# Substitutions in a nanobody designed against a LytTR family regulator

The target was a LytTR family transcriptional regulator from Chitinophagaceae.

Target sequence: MLKPFFVYQNKILIRINPEELVCLVAEKNYTKLFLTHKRYYLVRSTLTGILKKLPPEMFIKVHRAYAVSIFFMDKVDRDQLEIGGQSVPISRRYYTSVIEQLNIIE

Starting nanobody, numbered sequentially along the chain: QVQLQESGGGLVQAGGSLRLSCAASGRTSSIYAYGWFRKAPGKEREFVAAINLSSGSTYYADSVKGRFAFSRDNAKNTVYLQMNSLKPEDTAVYYCVARVVKSDSPFPFDVKLYWGQGTQVTVSS

In silico complex, binder last:
Amino acid sequence: MLKPFFVYQNKILIRINPEELVCLVAEKNYTKLFLTHKRYYLVRSTLTGILKKLPPEMFIKVHRAYAVSIFFMDKVDRDQLEIGGQSVPISRRYYTSVIEQLNIIE
Amino acid sequence: QVQLQESGGGLVQAGGSLRLSCAASGRTSSIYAYGWFRKAPGKEREFVAAINLSSGSTYYADSVKGRFAFSRDNAKNTVYLQMNSLKPEDTAVYYCVARVVKSDSPFPFDVKLYWGQGTQVTVSS
């Protein structure tokens, strides 16, 4: 189920639809949520905290600082993946769990 | 710009099958992936299936694994969702979505989604 979630931006709640969420990037005091159509939000929450509100079958933590939507993943290598022509690192610690979550056809 | 047209929806008895089609037009060479989502009355939108065109990888929601299959026609720009062993809980409007990547953009992760108008699937018990 793709339940929308809400984040505060200047005391106003903003609705976010998970199907539009591409990548989450942990920063020092914020997590940056990149959405489709050139949108992003800075959220005062940890990457792990935000992931608890997201469908676990659709969002994968691939690095201590990165989580990605499976719908937007293009290529997956041992140490990186591509989303929209950009590389996102995959740490060795997360690689096995990433591969196990993918529907690989041989 | 990309335009999507779904077809193949209808009324079917439980245990039956339907095949949905999604025909793309416009700047179709920029499409990198297709997906299917569904929306039932009183429920949130739900991911169903996706295909990445460069790798051929397919992805399915747990609720449809083993029953639904994504495929592409040899005629380019059309994808299908084969739905077998249909259940009343599969009743929904099914939407095709196309993912387009803007490779020349200075904005990180510049991706656009284009949605079809939807096609109704109704599964009677």

All structures, and all judgments of whether binding rose, fell or held steady, were computed rather than measured.

## 1. Asn52 to Arg

The binder's Asn52, in CDR2, hydrogen-bonded to the backbone of target Met73 and Asp74 and to the Asp74 side chain. Modeling suggested that with Arg here the binder gained affinity, and the mutant became the parent sequence.

Arg52 lay along Met73 and Asp74 and extended the backbone hydrogen bonding to Ile70. Target Asp74 gained a hydrogen bond from binder Ser54 but lost its salt bridge with binder Arg99. A long, positive hydrogen-bond donor probably suited this stretch of backbone carbonyls beside an acidic residue.

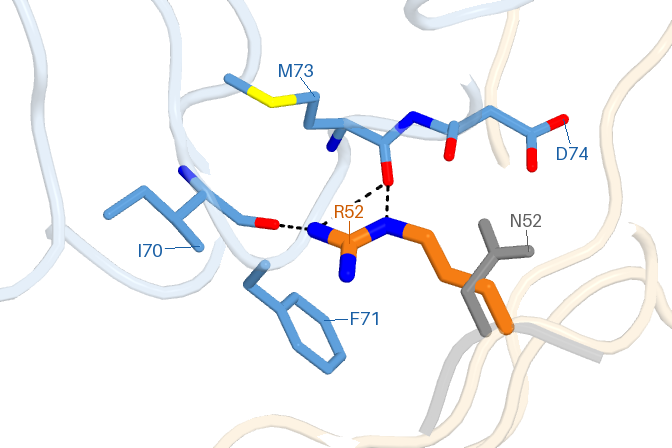
Asn52 to Arg near Ile70, Phe71, Met73 and Asp74, with the old side chain gray, the new one orange and target residues blue. Only one of the repeated predictions is pictured each time, with dashes for its possible hydrogen bonds; some don't hold up in repeat predictions, and the text doesn't count them.

## 2. Asp110 to Thr

Asp110, in CDR3, rested against Lys38 in a target loop. Versus the parent sequence, the Thr mutant was predicted to be a far weaker binder and was dropped.

It could not be placed reliably on the target, so its contacts were unknown. Losing a negative charge beside Lys38 may have mattered, or the branched Thr may have disturbed the shape of CDR3.

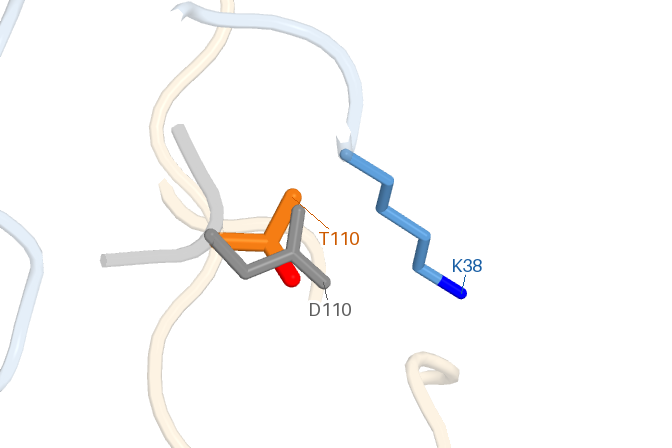
Asp110 to Thr, overlaid on the earlier design's pose, with target Lys38.

## 3. Phe109 to Met

Phe109 of CDR3 sat in a largely hydrophobic patch formed by target strand residues Cys23, Phe34, Ile83, Gln86 and Val88. The model reported greatly impaired binding with Met, and Phe was kept.

Met still reached Cys23, Phe34 and Ile83, but not Gln86 or Val88. Among other shifts, binder Phe107 lost touch with target Phe34, while the Arg99 salt bridge to target Asp74 returned. Hydrophobicity alone was apparently insufficient, and the patch seemed to need the breadth of a ring.

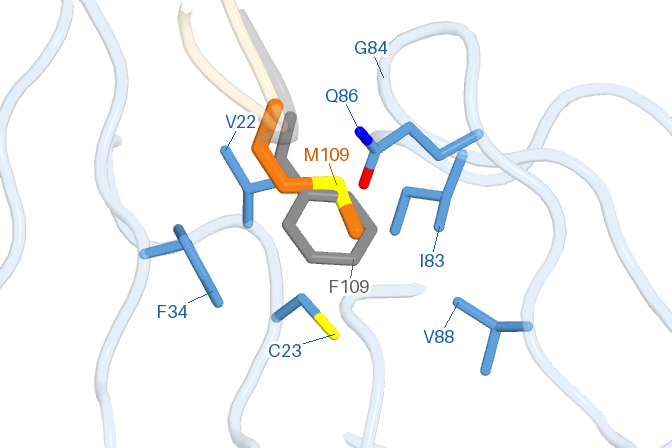
Phe109 to Met among target residues including Cys23, Phe34, Ile83, Gln86 and Val88.

## 4. Phe109 to Gln

The same binder ring, nestled between target Cys23, Phe34, Ile83, Gln86 and Val88, was next replaced by Gln. This substitution was predicted to weaken the interface severely and was discarded.

No trustworthy complex emerged. Gln presumably shared Met's inability to fill the site, with the added cost of putting a polar amide against nonpolar side chains.

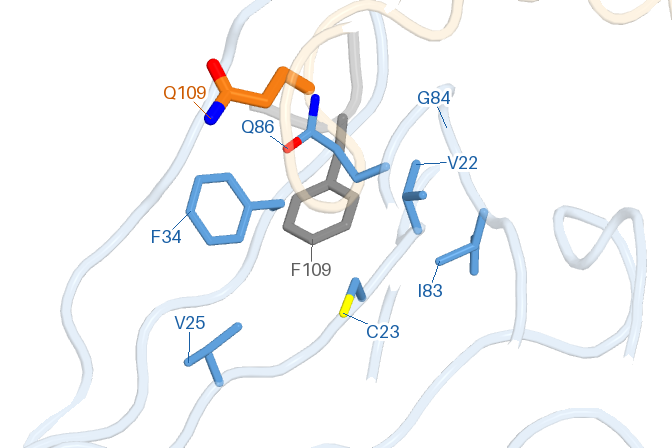
Phe109 to Gln, overlaid on the earlier design's pose, near target Cys23, Phe34, Ile83 and Gln86.

## 5. Lys112 to Asn

Lys112, in CDR3, leaned against target His37. The Asn mutant was expected to bind more tightly than the parent sequence and took its place.

Asn kept the contact with His37 and added a hydrogen bond to it, while binder Val111 lost contact with target Thr36. The new bond may have helped, as may the removal of a positive charge near a target segment carrying Lys38 and Arg39.

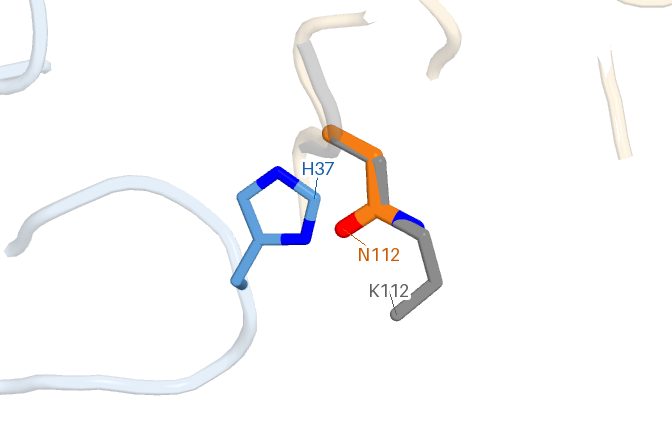
Lys112 to Asn beside target His37.

## 6. Asn112 to Leu

The binder's new Asn112, hydrogen-bonded to target His37, was changed to Leu. In the model the binder retained about the same affinity, so Asn stayed.

Leu touched His37 without a hydrogen bond, and binder Tyr32 lost contact with target Asp74. The bond to His37 therefore looked dispensable. Since Asn and Leu are both uncharged and shorter than Lys, shedding the charge or length of Lys was the likelier source of the earlier gain.

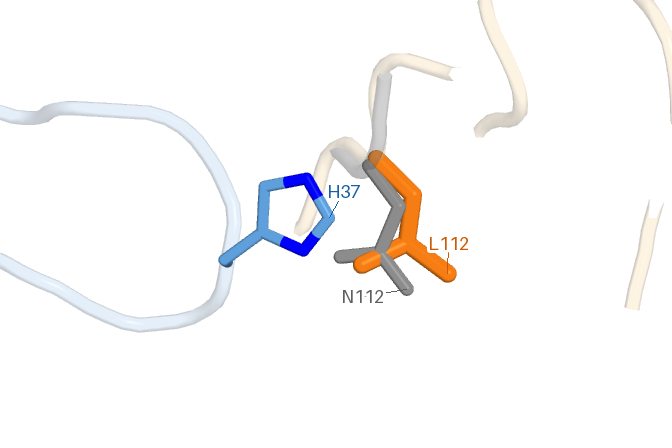
Asn112 to Leu beside target His37.

## 7. Phe107 to Leu

Phe107 of CDR3 lay across target Phe34, Lys38, Arg39 and Tyr40. Against the parent sequence, the Leu mutant was computed to be the weaker binder and was set aside.

Leu held on to Lys38 alone. A flat ring can cover both aromatic neighbors and the aliphatic parts of basic side chains, and the smaller, branched Leu probably could not span that surface.

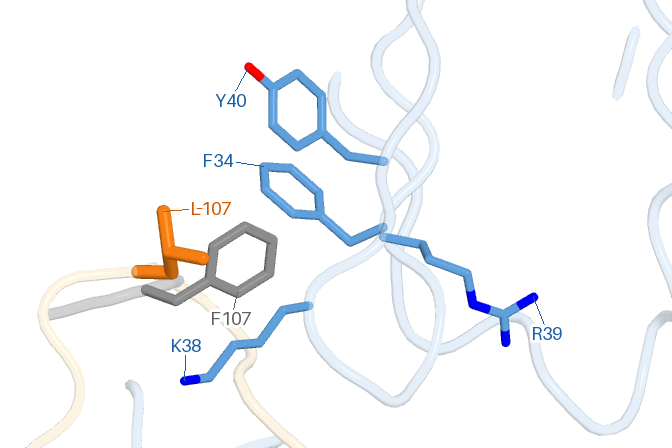
Phe107 to Leu with target Phe34, Lys38, Arg39 and Tyr40.

## 8. Gly35 to Tyr

Gly35, at the end of CDR1, only grazed target Phe71. The prediction for Tyr was much poorer binding, and Gly remained.

Tyr met Phe71 and hydrogen-bonded to its backbone, and binder Tyr59 reached target Asn103. However, binder Ala50 lost Phe71, Phe47 lost target Met58, and Tyr32 lost target Asp74. The bulky ring probably crowded the space that received Phe71, making contacts of its own at its neighbors' expense.

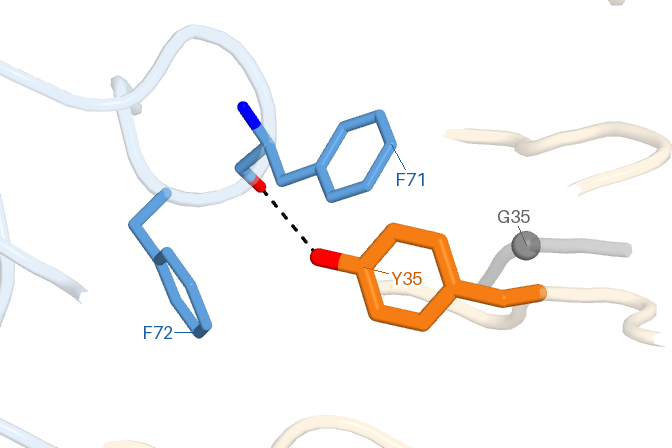
Gly35 to Tyr near target Phe71 and Phe72.

## 9. Tyr32 to Asn

Tyr32, in CDR1, rested against Asp74 on a target strand. The model indicated that Asn strengthened the interface, and this mutant became the parent sequence.

Asn32 scarcely reached Asp74, and no new interaction appeared, so the contacts did not explain the gain. Possibly a smaller residue left more room around Asp74, which binder Arg52 also approached.

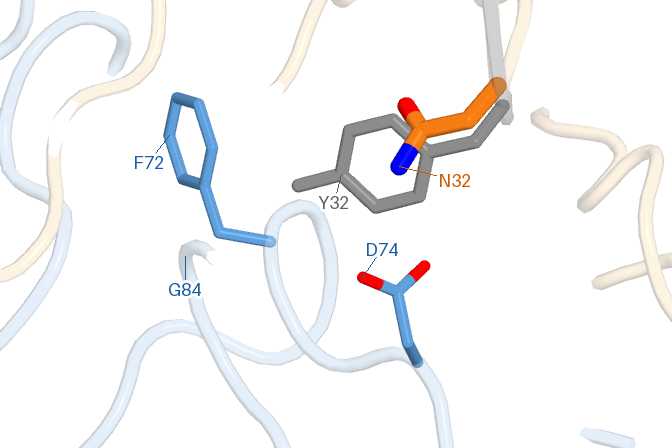
Tyr32 to Asn near target Phe72, Asp74 and Gly84.

## 10. Tyr59 to Lys

Tyr59 of CDR2 covered Ile70 and Ile105, both in target helices. The Lys mutant was predicted to bind less tightly than the parent sequence and was not kept.

Lys retained Ile70 and hydrogen-bonded to the backbone of Gln101, but gave up Ile105. Binder Phe37 and Val97 also came away from target Phe71, although Val111 picked up target Val22. The polar bond seemed a poor exchange for an aromatic face against the isoleucines.

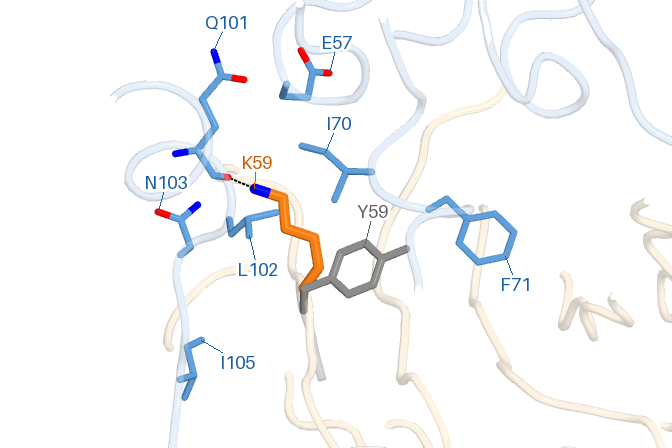
Tyr59 to Lys among target residues including Ile70, Phe71, Gln101 and Ile105.

## 11. Leu113 to Tyr

Leu113, in CDR3, fitted against target Thr36, Phe71 and Phe72, with its backbone hydrogen-bonded to His37. Modeling suggested that Tyr cost the binder a great deal of affinity, and Leu was retained.

The model found no convincing way to seat this mutant. The site was probably too confined for a longer, rigid ring with a polar tip.

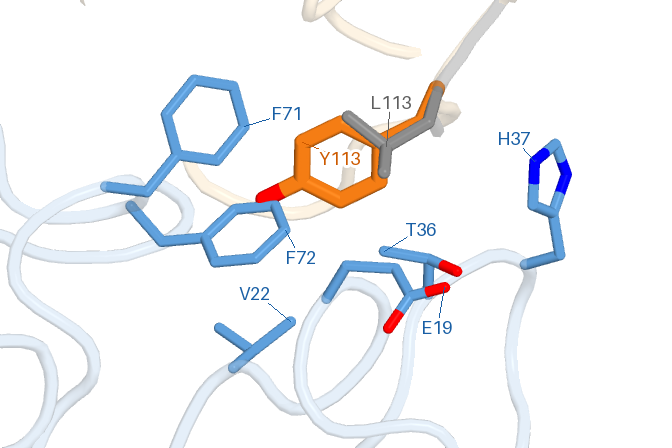
Leu113 to Tyr, overlaid on the earlier design's pose, near target Thr36, His37, Phe71 and Phe72.

## 12. Arg52 to Tyr

In the parent sequence at this point, Arg52 hydrogen-bonded to the backbone of target Met73 and lay against Asp74. The Tyr mutant was predicted to be by far the weaker binder, so Arg stayed.

Tyr bonded to the Ile70 backbone and touched Phe71 instead. Binder Phe47 lost target Met58, while Tyr59 gained target Leu102. Both Asn and Arg had engaged Met73 and Asp74, which suggested that the position needed a polar donor able to reach those residues.

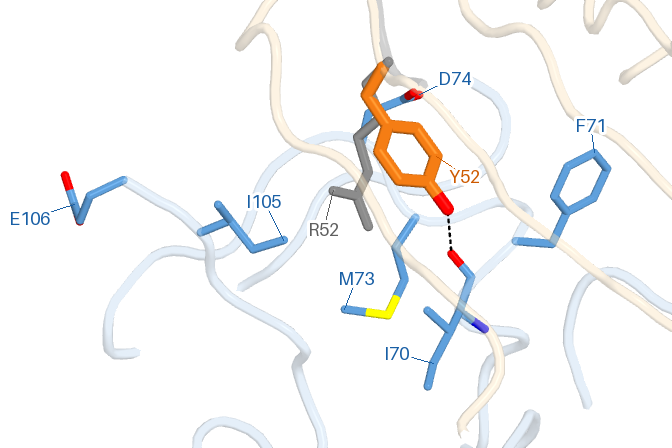
Arg52 to Tyr among target residues including Ile70, Phe71, Met73 and Asp74.

## 13. Lys102 to Pro

The binder's Lys102, in CDR3, had no persistent contact with the target. With Pro, computed binding was essentially unaltered, and the parent sequence stood.

Pro also stayed clear of the target. Binder Phe109 gained a backbone hydrogen bond to target Gln86 and Asp110 a salt bridge with target Lys38, while Arg52 and Val111 lost target Asp74 and Gly84, respectively. These small adjustments apparently balanced out.

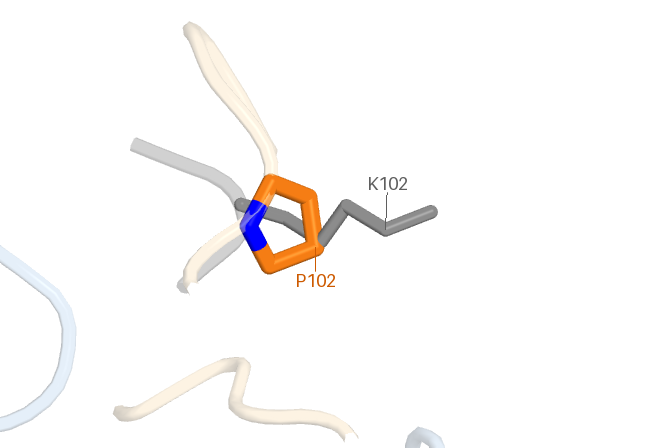
Lys102 to Pro, with no target residue close enough to be drawn.

## 14. Phe107 to Asp

Binder Phe107, spanning target Phe34, Lys38, Arg39 and Tyr40, was this time replaced by Asp. The model indicated a drastically weakened interface, and the substitution was rejected.

The mutant's position on the target was too uncertain to interpret. An acid might have seemed a match for Lys38 and Arg39, but together with the Leu result, this pointed to a need for broad nonpolar coverage that charge could not replace.

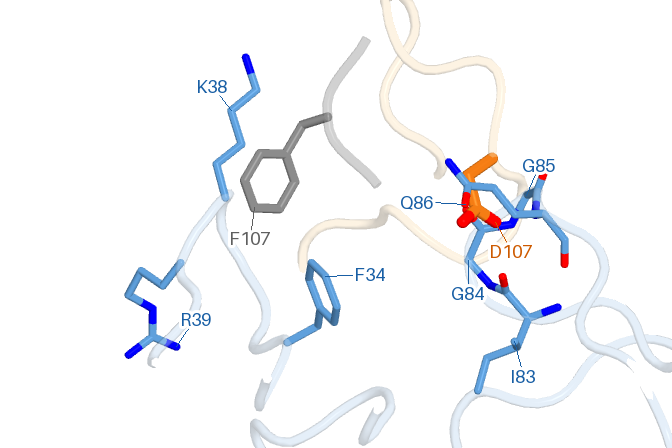
Phe107 to Asp, overlaid on the earlier design's pose, near target Phe34, Lys38 and Arg39.

## 15. Ile31 to Val

Ile31, in CDR1, made no lasting contact with the target. The Val mutant was expected to bind about as tightly as the parent sequence and was not carried forward.

Val likewise stayed off the target, and the only addition was a contact between binder Phe47 and target Phe71. Trimming a side chain outside the interface apparently mattered little.

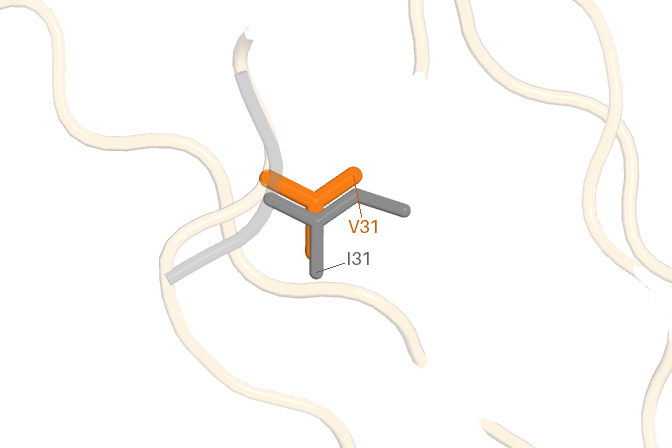
Ile31 to Val, with no target residue near enough to be shown.

## 16. Val101 to Asn

Val101 of CDR3 touched Gly84 in a target loop. Modeling suggested that with Asn the binder kept much the same affinity, and Val remained.

Asn preserved the Gly84 contact and hydrogen-bonded to target Asp74. Farther away, the framework lost contacts with target Met1 and Leu2, including the backbone bond from Arg45, while Phe37 reached target Met58. Binder Glu44 formed a salt bridge with target Arg15, but binder Asp62 came near the like-charged target Glu57. Gains and losses may have cancelled.

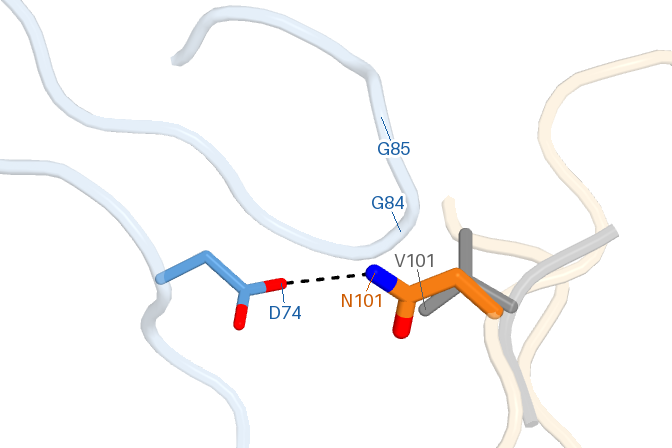
Val101 to Asn near target Asp74, Gly84 and Gly85.

## 17. Pro108 to Gln

Pro108, between the aromatic residues Phe107 and Phe109 of CDR3, sat against target Phe34. The Gln mutant was predicted to be about as good a binder as the parent sequence, which was left unchanged.

Gln still met Phe34, although binder Phe107 slipped away from target Arg39 and Tyr40. Proline's rigidity seemed unnecessary, and Phe107 apparently tolerated a shift better than the loss of its ring.

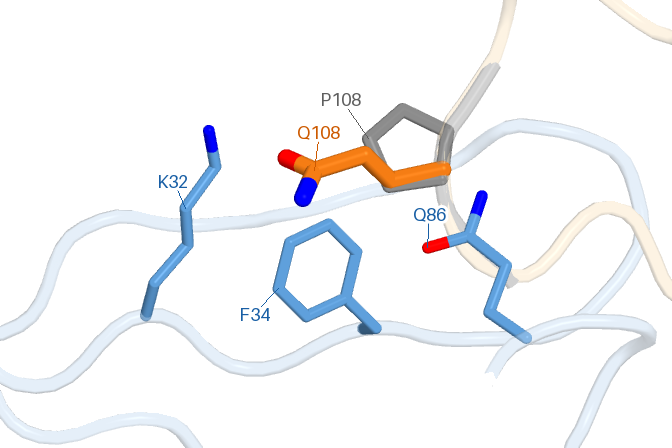
Pro108 to Gln near target Lys32, Phe34 and Gln86.

## The resulting design

The best design carried Tyr32 to Asn, Asn52 to Arg and Lys112 to Asn. It was predicted to bind far better than the starting nanobody, with a confidently modeled interface.

Final sequence: QVQLQESGGGLVQAGGSLRLSCAASGRTSSINAYGWFRKAPGKEREFVAAIRLSSGSTYYADSVKGRFAFSRDNAKNTVYLQMNSLKPEDTAVYYCVARVVKSDSPFPFDVNLYWGQGTQVTVSS

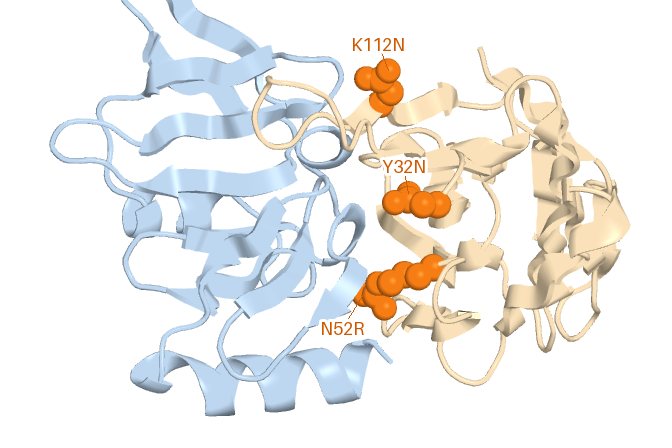
The final complex, with the target pale blue, the binder pale orange and the side chains that differ from the start as orange spheres.

## What this target wanted from a binder

The predictions favored a close hydrophobic fit from CDR3: Phe109 in the patch around target Cys23, Phe34 and Ile83, Phe107 across Phe34 and Lys38, and Leu113 against Thr36, Phe71 and Phe72. Binder Tyr59 was preferred over Lys against target Ile70 and Ile105, and tiny Gly35 over Tyr beside Phe71.

Among polar positions, they favored Arg52 near target Met73 and Asp74, Asp110 beside Lys38, an uncharged residue at 112 next to His37, and Asn over Tyr at 32. Binder Arg99 and the framework residues Phe37 and Arg45 also contributed contacts but were never varied. Positions 31, 101, 102 and 108 each tolerated the substitution tried.

The changes to avoid, on these predictions, were replacing the rings at 59, 107 or 109, removing the acid at 110, and introducing Tyr at 35, 52 or 113. A new hydrogen bond did not make up for disturbed packing around target Phe71.